# Fitting an antibody to the carrier domain of malformin synthetase mlfA

This site asks a binder to cover exposed aromatic and aliphatic side chains while accommodating the aspartates scattered around them. Burying a greasy surface generally pays, but stripping water from a carboxylate is costly unless a polar partner takes its place. The target is the carrier domain of malformin synthetase mlfA from Aspergillus homomorphus, and the binder is an antibody Fv. All structures and binding outcomes here come from computation, and none has been measured.

Target sequence: MPSTAAERKMQELVATVLGRGVSEIGMDDSFFYLGGDSVQAMRLVAEGRHQGLALSLRAIFDAPRLGDLAYRTTNLV

Starting design: VH: QVELVQSGAEVKKPGESLKISCKGSGYGFNNYFVGWVRQAPGKGLEWMGIILLIESLTRYSPSFQGQVTISADKSISTAYLQWSSLKASDTAMYYCATGRRPSSRYDYWGQGTLVTVSS VL: DIALTQPASVSGSPGQSITISCTGTSSDVGVWNFVSWYQQHPGKAPKLMIYDVSKRPSGVSNRFSGSKSGNTASLTISGLQAEDEADYYCSSPGRDPTYAVFGGGTKLTVL

The two are predicted to dock like this:
Amino acid sequence: MPSTAAERKMQELVATVLGRGVSEIGMDDSFFYLGGDSVQAMRLVAEGRHQGLALSLRAIFDAPRLGDLAYRTTNLV
Amino acid sequence: QVELVQSGAEVKKPGESLKISCKGSGYGFNNYFVGWVRQAPGKGLEWMGIILLIESLTRYSPSFQGQVTISADKSISTAYLQWSSLKASDTAMYYCATGRRPSSRYDYWGQGTLVTVSS
Amino acid sequence: DIALTQPASVSGSPGQSITISCTGTSSDVGVWNFVSWYQQHPGKAPKLMIYDVSKRPSGVSNRFSGSKSGNTASLTISGLQAEDEADYYCSSPGRDPTYAVFGGGTKLTVL
């Protein structure tokens, strides 16, 4: 269950990119284990950056949990 | 749509270095993961690791970490598998395989590269 | 990561159905719905037959089907034909979602 604004934003972005319902996306899920592919990961990066998240392919590849990804990509400026 | 062509068979001696290649074709290939899979003579398939070509992001099976190097040259759409010092136990068929997911779905496979290491 | 368990061999007659099992753990097959099956004829590269437990790539006969229950995935081949004689390997992501683990392989003989 997302508990922060960043986690909710990540949940919504991932749901949109994967074509899933928002409720299907948990913070303990992995983008790739949800069935995400490399092209979808690039789309997630582009849209996340447009919405102010410091998202990268390396971050998605290195963060097995979406909650960890949301935490790492929060822009703390 | 994607075709993988691997470098030719190799006959080597223990202690020699070796770098084999896997060249991909097809639109957007640099956005694919390339996996390396070993098959010792008469044995099953063993997953060695992956690379995402566009970013050179790698992961290794624990059994192969530190034993081989996986690399790529995205300007020629080519992945590599490399040994600094071959052992007789490295004798095997080596396949490259590719897909848009890291490891769960390999849609396209190269023809294999037979590596024979003997004194 | 521990190799997935498959029977070493299975056999069937032309026209019959057979099932090949692939047993993992709650950390791989049990938790993920990304089991794949590969067919390998002698001297050839593996070919993807099933992905995501039960989906077939374009061009794979509907005689091949997949399922999963608990920690065990299954490949079922109906209407066996001589050309189905091959080695079959399952795979699943391991505990690390970027890793793959293969089964030990099953030799299918069509009698």

HC and LC mark the binder's heavy and light chains, each numbered sequentially rather than by an antibody scheme. At the start, HC F33, I50, L57 and R59 gather around target F61, together with LC T98. HC R100 lies against target D37, S38 and V39, while LC W32 and F34 rest on target Y33.

## Around target D37 and S38

The first mutant is HC N31D + LC G94A. HC N31 packs against target M42 and hydrogen-bonds through its backbone to target S38, while LC G94 has no stable contact. By the model, the mutant is about as likely to bind as the start, which remains the running best. The aspartate keeps the same contacts, probably because a backbone bond does not need the side-chain amide, and the alanine gains none.

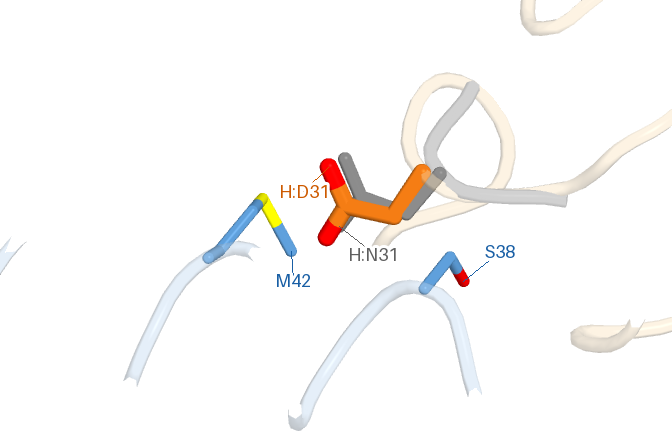
HC N31D beside target S38 and M42, with the old side chain in gray, the new one in orange and target residues in blue. The close-ups each come from a single predicted structure, whose polar contacts are dashed; some don't hold up in repeat predictions, and the text doesn't count them.

Next comes HC R100H + LC F34L. HC R100 leans on target D37 and V39 and holds target S38 through backbone hydrogen bonds, and LC F34 covers target Y33 and G35. The pair is computed to be favorable and becomes the running best. Histidine preserves the arginine's contacts and adds a side-chain hydrogen bond to target S38. Leucine keeps only target Y33, to which the backbone of LC R95 now bonds. The smaller leucine may let the light chain settle around that tyrosine, but neither substitution is tested alone.

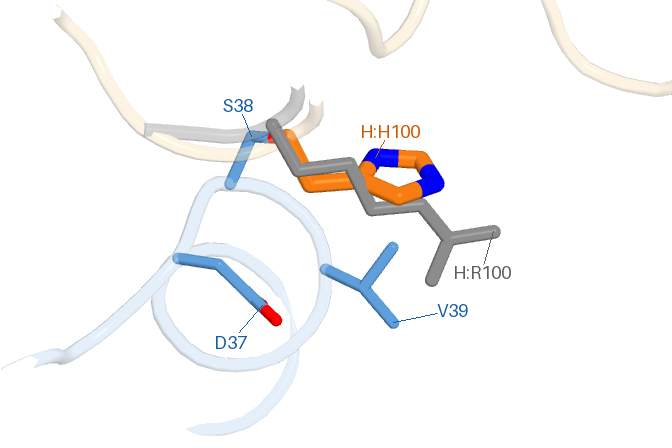
HC R100H with target D37, S38 and V39.

In HC Y32G + HC R101S, the tyrosine being replaced has no lasting target contact, whereas the arginine lies on target G35 and D37. This mutant is far less likely to bind, by the model, and is dropped. No reliable bound arrangement emerges. Serine may be too short to reach the acidic target loop, or glycine may loosen the first HC loop.

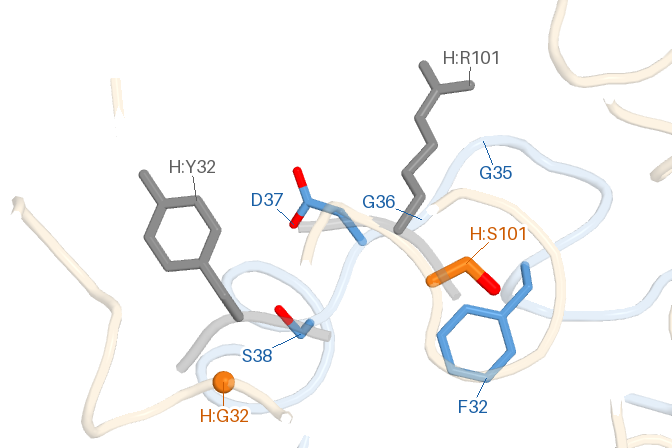
HC Y32G + HC R101S near target F32, G35, G36, D37 and S38.

## The aromatic patches at target Y33 and F61

LC G30R + LC P97Y replaces a glycine with no steady partner and a proline that sits against target S30 and Y33. The model rates binding as more likely, so both substitutions join the running best. LC R30 forms a salt bridge with target D29, hydrogen-bonds to the backbone of target D28 and lies against target Y33. LC Y97 keeps the proline's partners. Around target Y33, LC N33 gains a hydrogen bond while LC W32, P93 and G94 lose contact. A long cation reaching the acidic loop is a plausible source of the gain, though this pair does not isolate it.

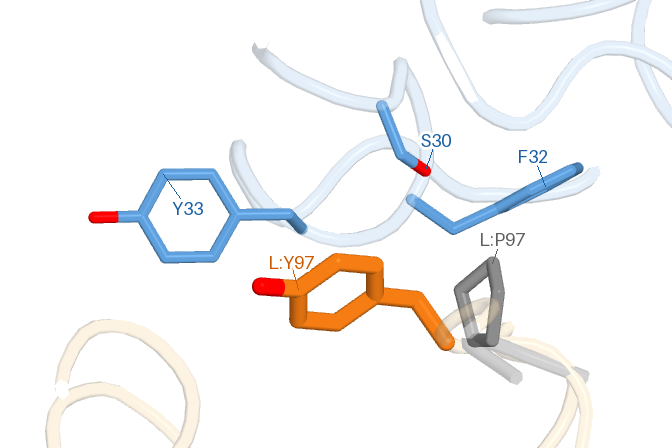
LC P97Y with target S30, F32 and Y33.

HC L57Q + LC V31F alters both patches. HC L57 nestles among target L57, R58 and F61, and LC V31 only grazes target Y33. The change is computed to be strongly unfavorable and is not kept. The model cannot place the complex with confidence. A polar amide may suit the greasy helix face poorly, or phenylalanine may crowd the light-chain loop.

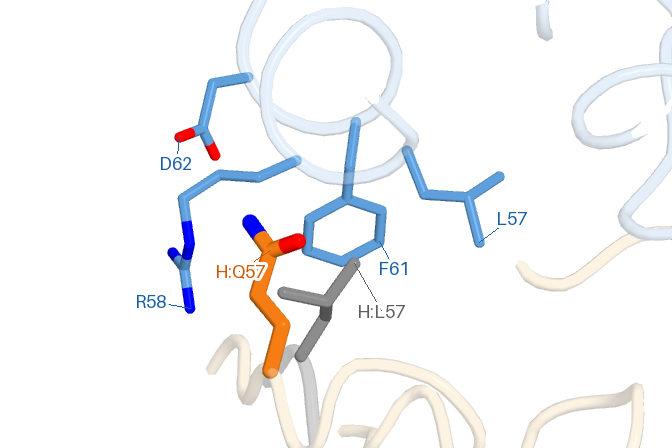
HC L57Q, laid onto the earlier design's pose, with target L57, R58, F61 and D62.

With LC D96N + LC Y97R, the starting residues are an aspartate that brushes target S30 and a tyrosine resting on target S30 and Y33. Binding becomes much less likely, by the model, and the running best stands. There is no dependable structure to inspect. Both substitutions make the loop more positive, so the result suggests that adding positive charge is not enough, even against an acidic site.

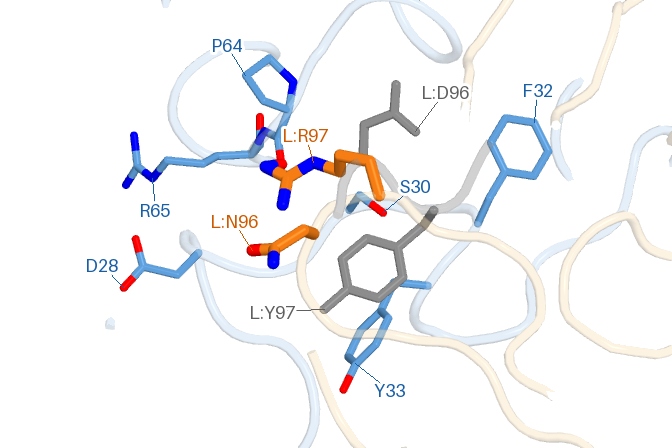
LC D96N + LC Y97R near target D28, S30, F32, Y33, P64 and R65.

LC R30I + LC L34I exchanges the arginine that engages target D28, D29 and Y33, along with the leucine on target Y33. This is computed to be unfavorable and is set aside. LC I30 makes no stable contact, and LC I34 only skims the tyrosine. Isoleucine cannot supply the arginine's polar bonds, and its branching close to the backbone may fit LC position 34 less well.

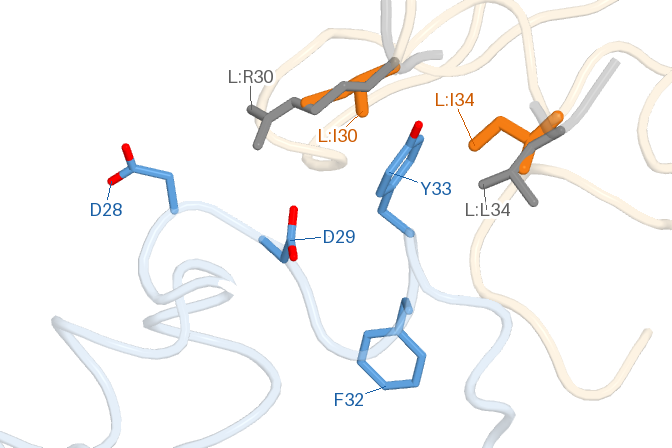
LC R30I + LC L34I with target D28, D29, F32 and Y33.

In HC E55Q + HC L57M, both original residues touch target L57, and the leucine also meets target R58 and F61. The model finds this mutant far less likely to bind, and it is discarded. No trustworthy pose remains to explain why such conservative changes cost so much. The leucine's branched shape may matter as well as its hydrophobicity, although losing the glutamate's charge could also be responsible.

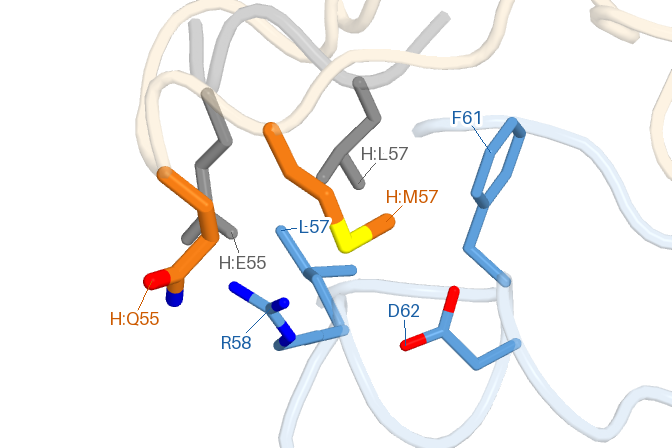
HC E55Q + HC L57M beside target L57, R58, F61 and D62.

HC T58M + LC R30L changes a threonine at the fringe of target F61 and, again, the arginine on target D28, D29 and Y33. The computed effect is unfavorable, leaving the running best in place. HC M58 stays peripheral. LC L30 packs against target D29 and Y33 but forms neither the salt bridge nor the hydrogen bond. LC P93 and G94 regain target Y33 as LC N33 lets go. Nonpolar contact seems a poor replacement for the arginine's polar bonds.

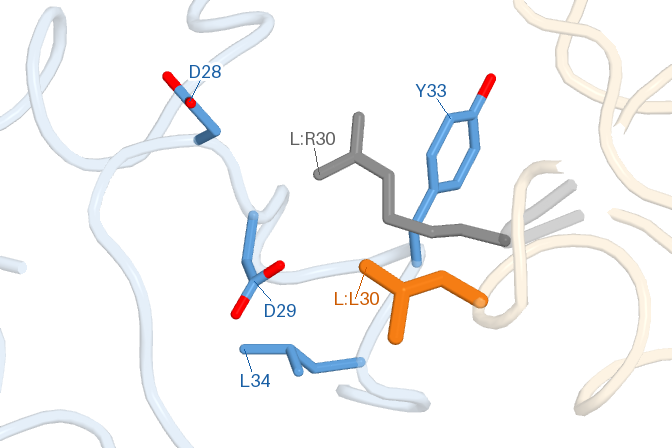
LC R30L with target residues D28, D29, Y33 and L34.

## The heavy-chain loops facing target D37 and D62

HC H100D + LC T98V replaces the histidine on target D37, S38 and V39 and a threonine that touches target F32 and F61. It is computed to be highly unfavorable and is not carried forward. HC D100 puts a negative charge next to target D37, loses target V39 and keeps only the backbone-to-backbone bond with target S38. LC V98 leaves the phenylalanines and bonds through its backbone to target Y33. Among wider shifts, HC R59 loses its hydrogen bond to target F61, and HC S103 gains one to the backbone of target F32. Charge repulsion is a likely contributor, with lost aromatic packing another.

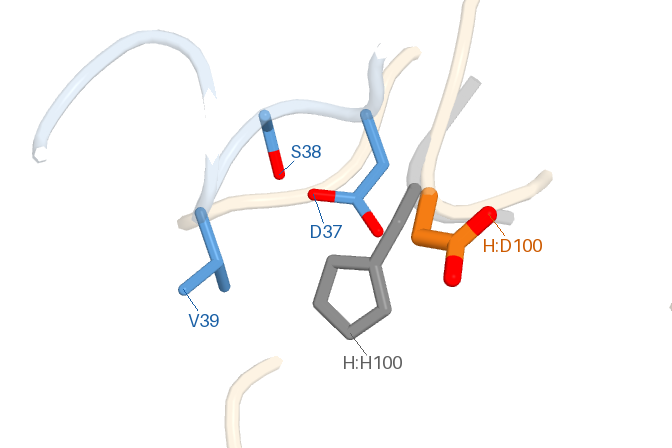
HC H100D with target D37, S38 and V39.

HC R59W + LC R30V substitutes an arginine in each chain. HC R59 lies on target F61, hydrogen-bonds to its backbone and forms a salt bridge with target D62, while LC R30 engages target D28, D29 and Y33. By the model, the mutant is less likely to bind, so both arginines stay. Tryptophan retains only packing with target F61, and valine only with target Y33. Neighboring LC residues gain contacts with that tyrosine, although LC N33 loses its own. These gains apparently do not repay the missing polar bonds.

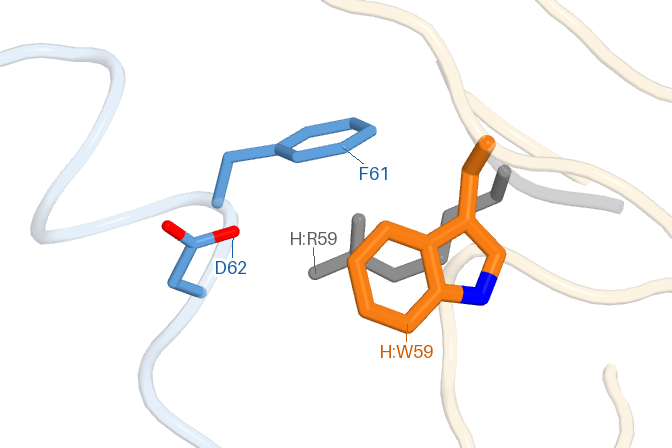
HC R59W beside target F61 and D62.

HC R59F + LC V31M replaces the same partner of target F61 and D62, together with the valine at the edge of target Y33. The result is computed to be very unfavorable, and the running best holds. No convincing complex is predicted. Phenylalanine cannot pair with target D62, but neither can tryptophan, so the steeper decline may involve the different ring or the methionine.

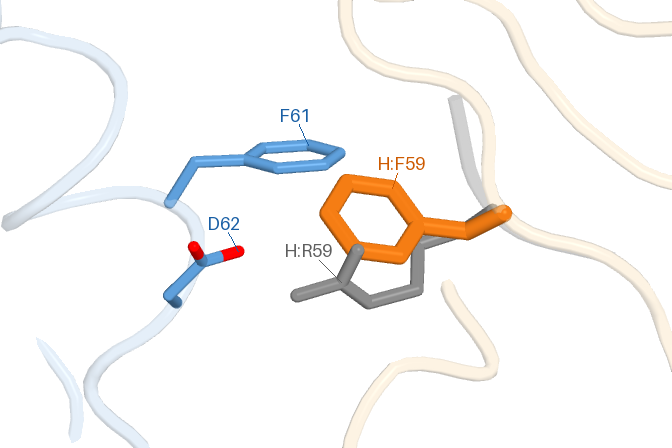
HC R59F, laid onto the earlier design's pose, with target F61 and D62.

In HC H100R + HC P102F, the outgoing histidine contacts target D37, S38 and V39, and the proline rests on target F32. The model makes binding far less likely, and the pair is rejected. The binder's placement is too uncertain to read contacts from. Arginine is already accommodated at HC position 100 in the starting design, so suspicion falls on exchanging a compact, loop-stiffening proline for a bulky ring.

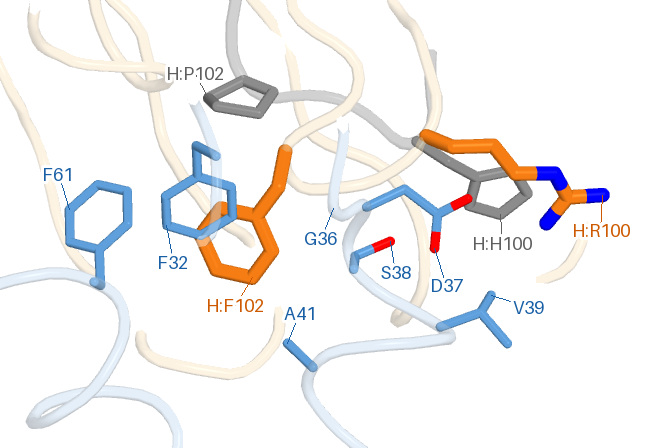
HC H100R + HC P102F, laid onto the earlier design's pose, with target F32, G36, D37, S38, V39, A41 and F61.

HC I54F + HC R101Y puts aromatic rings in place of an isoleucine in slight contact with target L57 and an arginine against target D37. This mutant is computed to be strongly unfavorable and is left behind. It yields no reliable pose. Both mutants that remove HC R101 fare badly, which fits a preference for a cation near target D37, although each carries a second substitution.

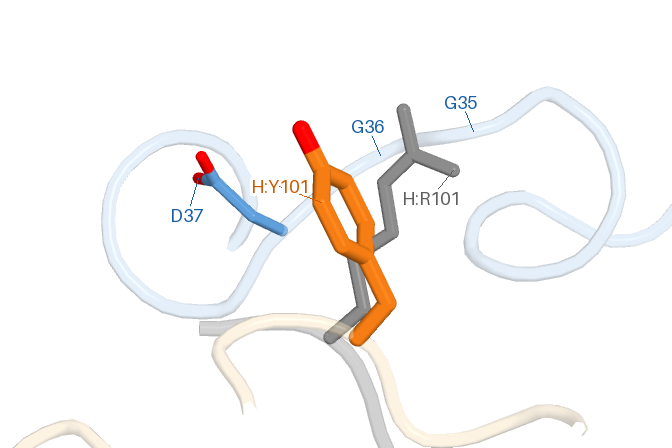
HC R101Y with target G35, G36 and D37.

HC H100R + LC Y97P returns two positions to their starting residues. The histidine touches target D37, S38 and V39, and the tyrosine target S30 and Y33. The mutant is more likely to bind, by the model, and becomes the running best. HC R100 keeps the packing and backbone bonds, without histidine's side-chain bond. LC P97 now lies on target F32 and Y33. LC V31, P93 and G94 close in on target Y33, while LC N33 loses its hydrogen bond. A snugger fit around the tyrosine, or a positive charge near target D37, could explain the gain. The earlier improvements may therefore have owed more to LC F34L and LC G30R than to their partners.

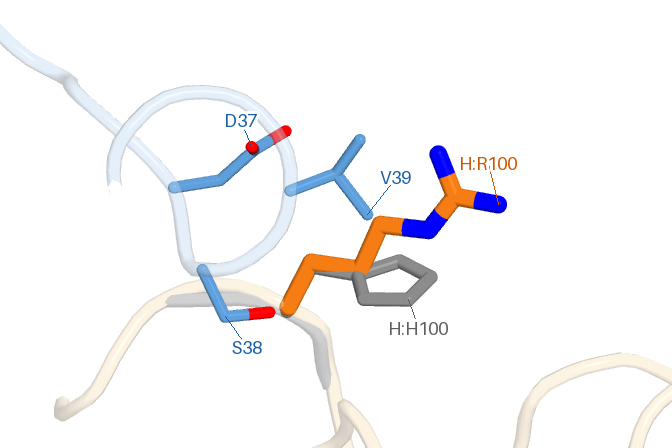
HC H100R with target D37, S38 and V39.

HC R59D + LC V31L changes the arginine on target F61 and D62 and the valine that now packs against target Y33. The computed outcome is sharply unfavorable, and neither substitution is kept. HC D59 has no steady contact, and LC P97 loses target F32, while LC L31 still reaches target Y33. The likelier cause is the charge reversal, which removes the salt bridge and may repel target D62.

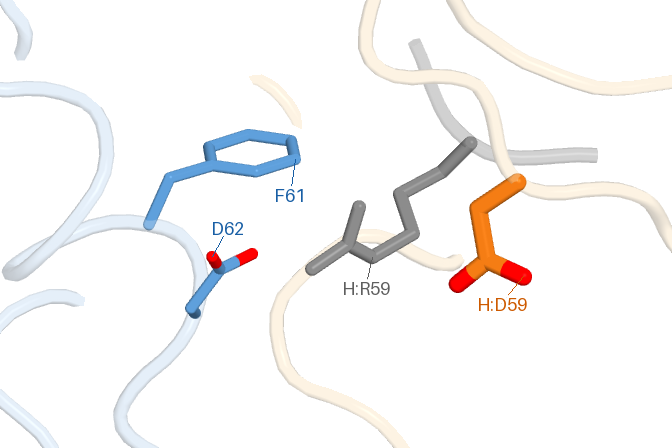
HC R59D beside target F61 and D62.

## The whole interface

The best design overall comes from the HC H100R + LC Y97P mutant and differs from the start only by LC G30R + LC F34L. By the model, it is far more likely to bind than the starting design, though confidence in its interface is moderate. In its final predicted structure, LC R30 keeps the bond to the target D28 backbone and the packing on target Y33, but the salt bridge to target D29 is not seen.

Final design: VH: QVELVQSGAEVKKPGESLKISCKGSGYGFNNYFVGWVRQAPGKGLEWMGIILLIESLTRYSPSFQGQVTISADKSISTAYLQWSSLKASDTAMYYCATGRRPSSRYDYWGQGTLVTVSS VL: DIALTQPASVSGSPGQSITISCTGTSSDVRVWNLVSWYQQHPGKAPKLMIYDVSKRPSGVSNRFSGSKSGNTASLTISGLQAEDEADYYCSSPGRDPTYAVFGGGTKLTVL

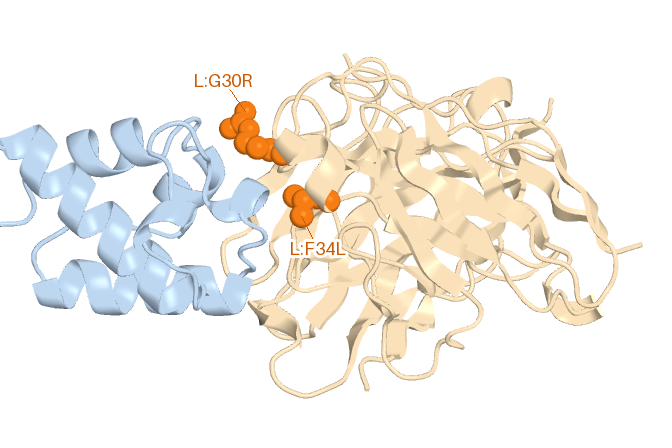
The final complex, with the target in pale blue, the binder in pale orange and the side chains of LC G30R + LC F34L as orange spheres.

The predictions favor close packing over the target's aromatic residues. HC F33, I50 and L57 and LC T98 enclose target F61, and the prolines HC P102 and LC P97 meet target F32. Target Y33 is held by compact nonpolar side chains at LC V31, L34, P93 and P97, with backbone hydrogen bonds from LC G94 and R95.

Around that core, the predictions favor arginines that reach particular acidic stretches: LC R30 at target D28 and D29, HC R59 at target D62, and HC R100 and R101 at target D37, with the HC R100 backbone holding target S38. They argue against aspartate at HC 59 or 100, aromatic rings at HC 59 or 102, aliphatic residues at LC 30, and replacing HC L57 or R101. Because every mutant carries two substitutions, these preferences are inferences, best supported where different mutants agree, as at LC 30 and HC 59.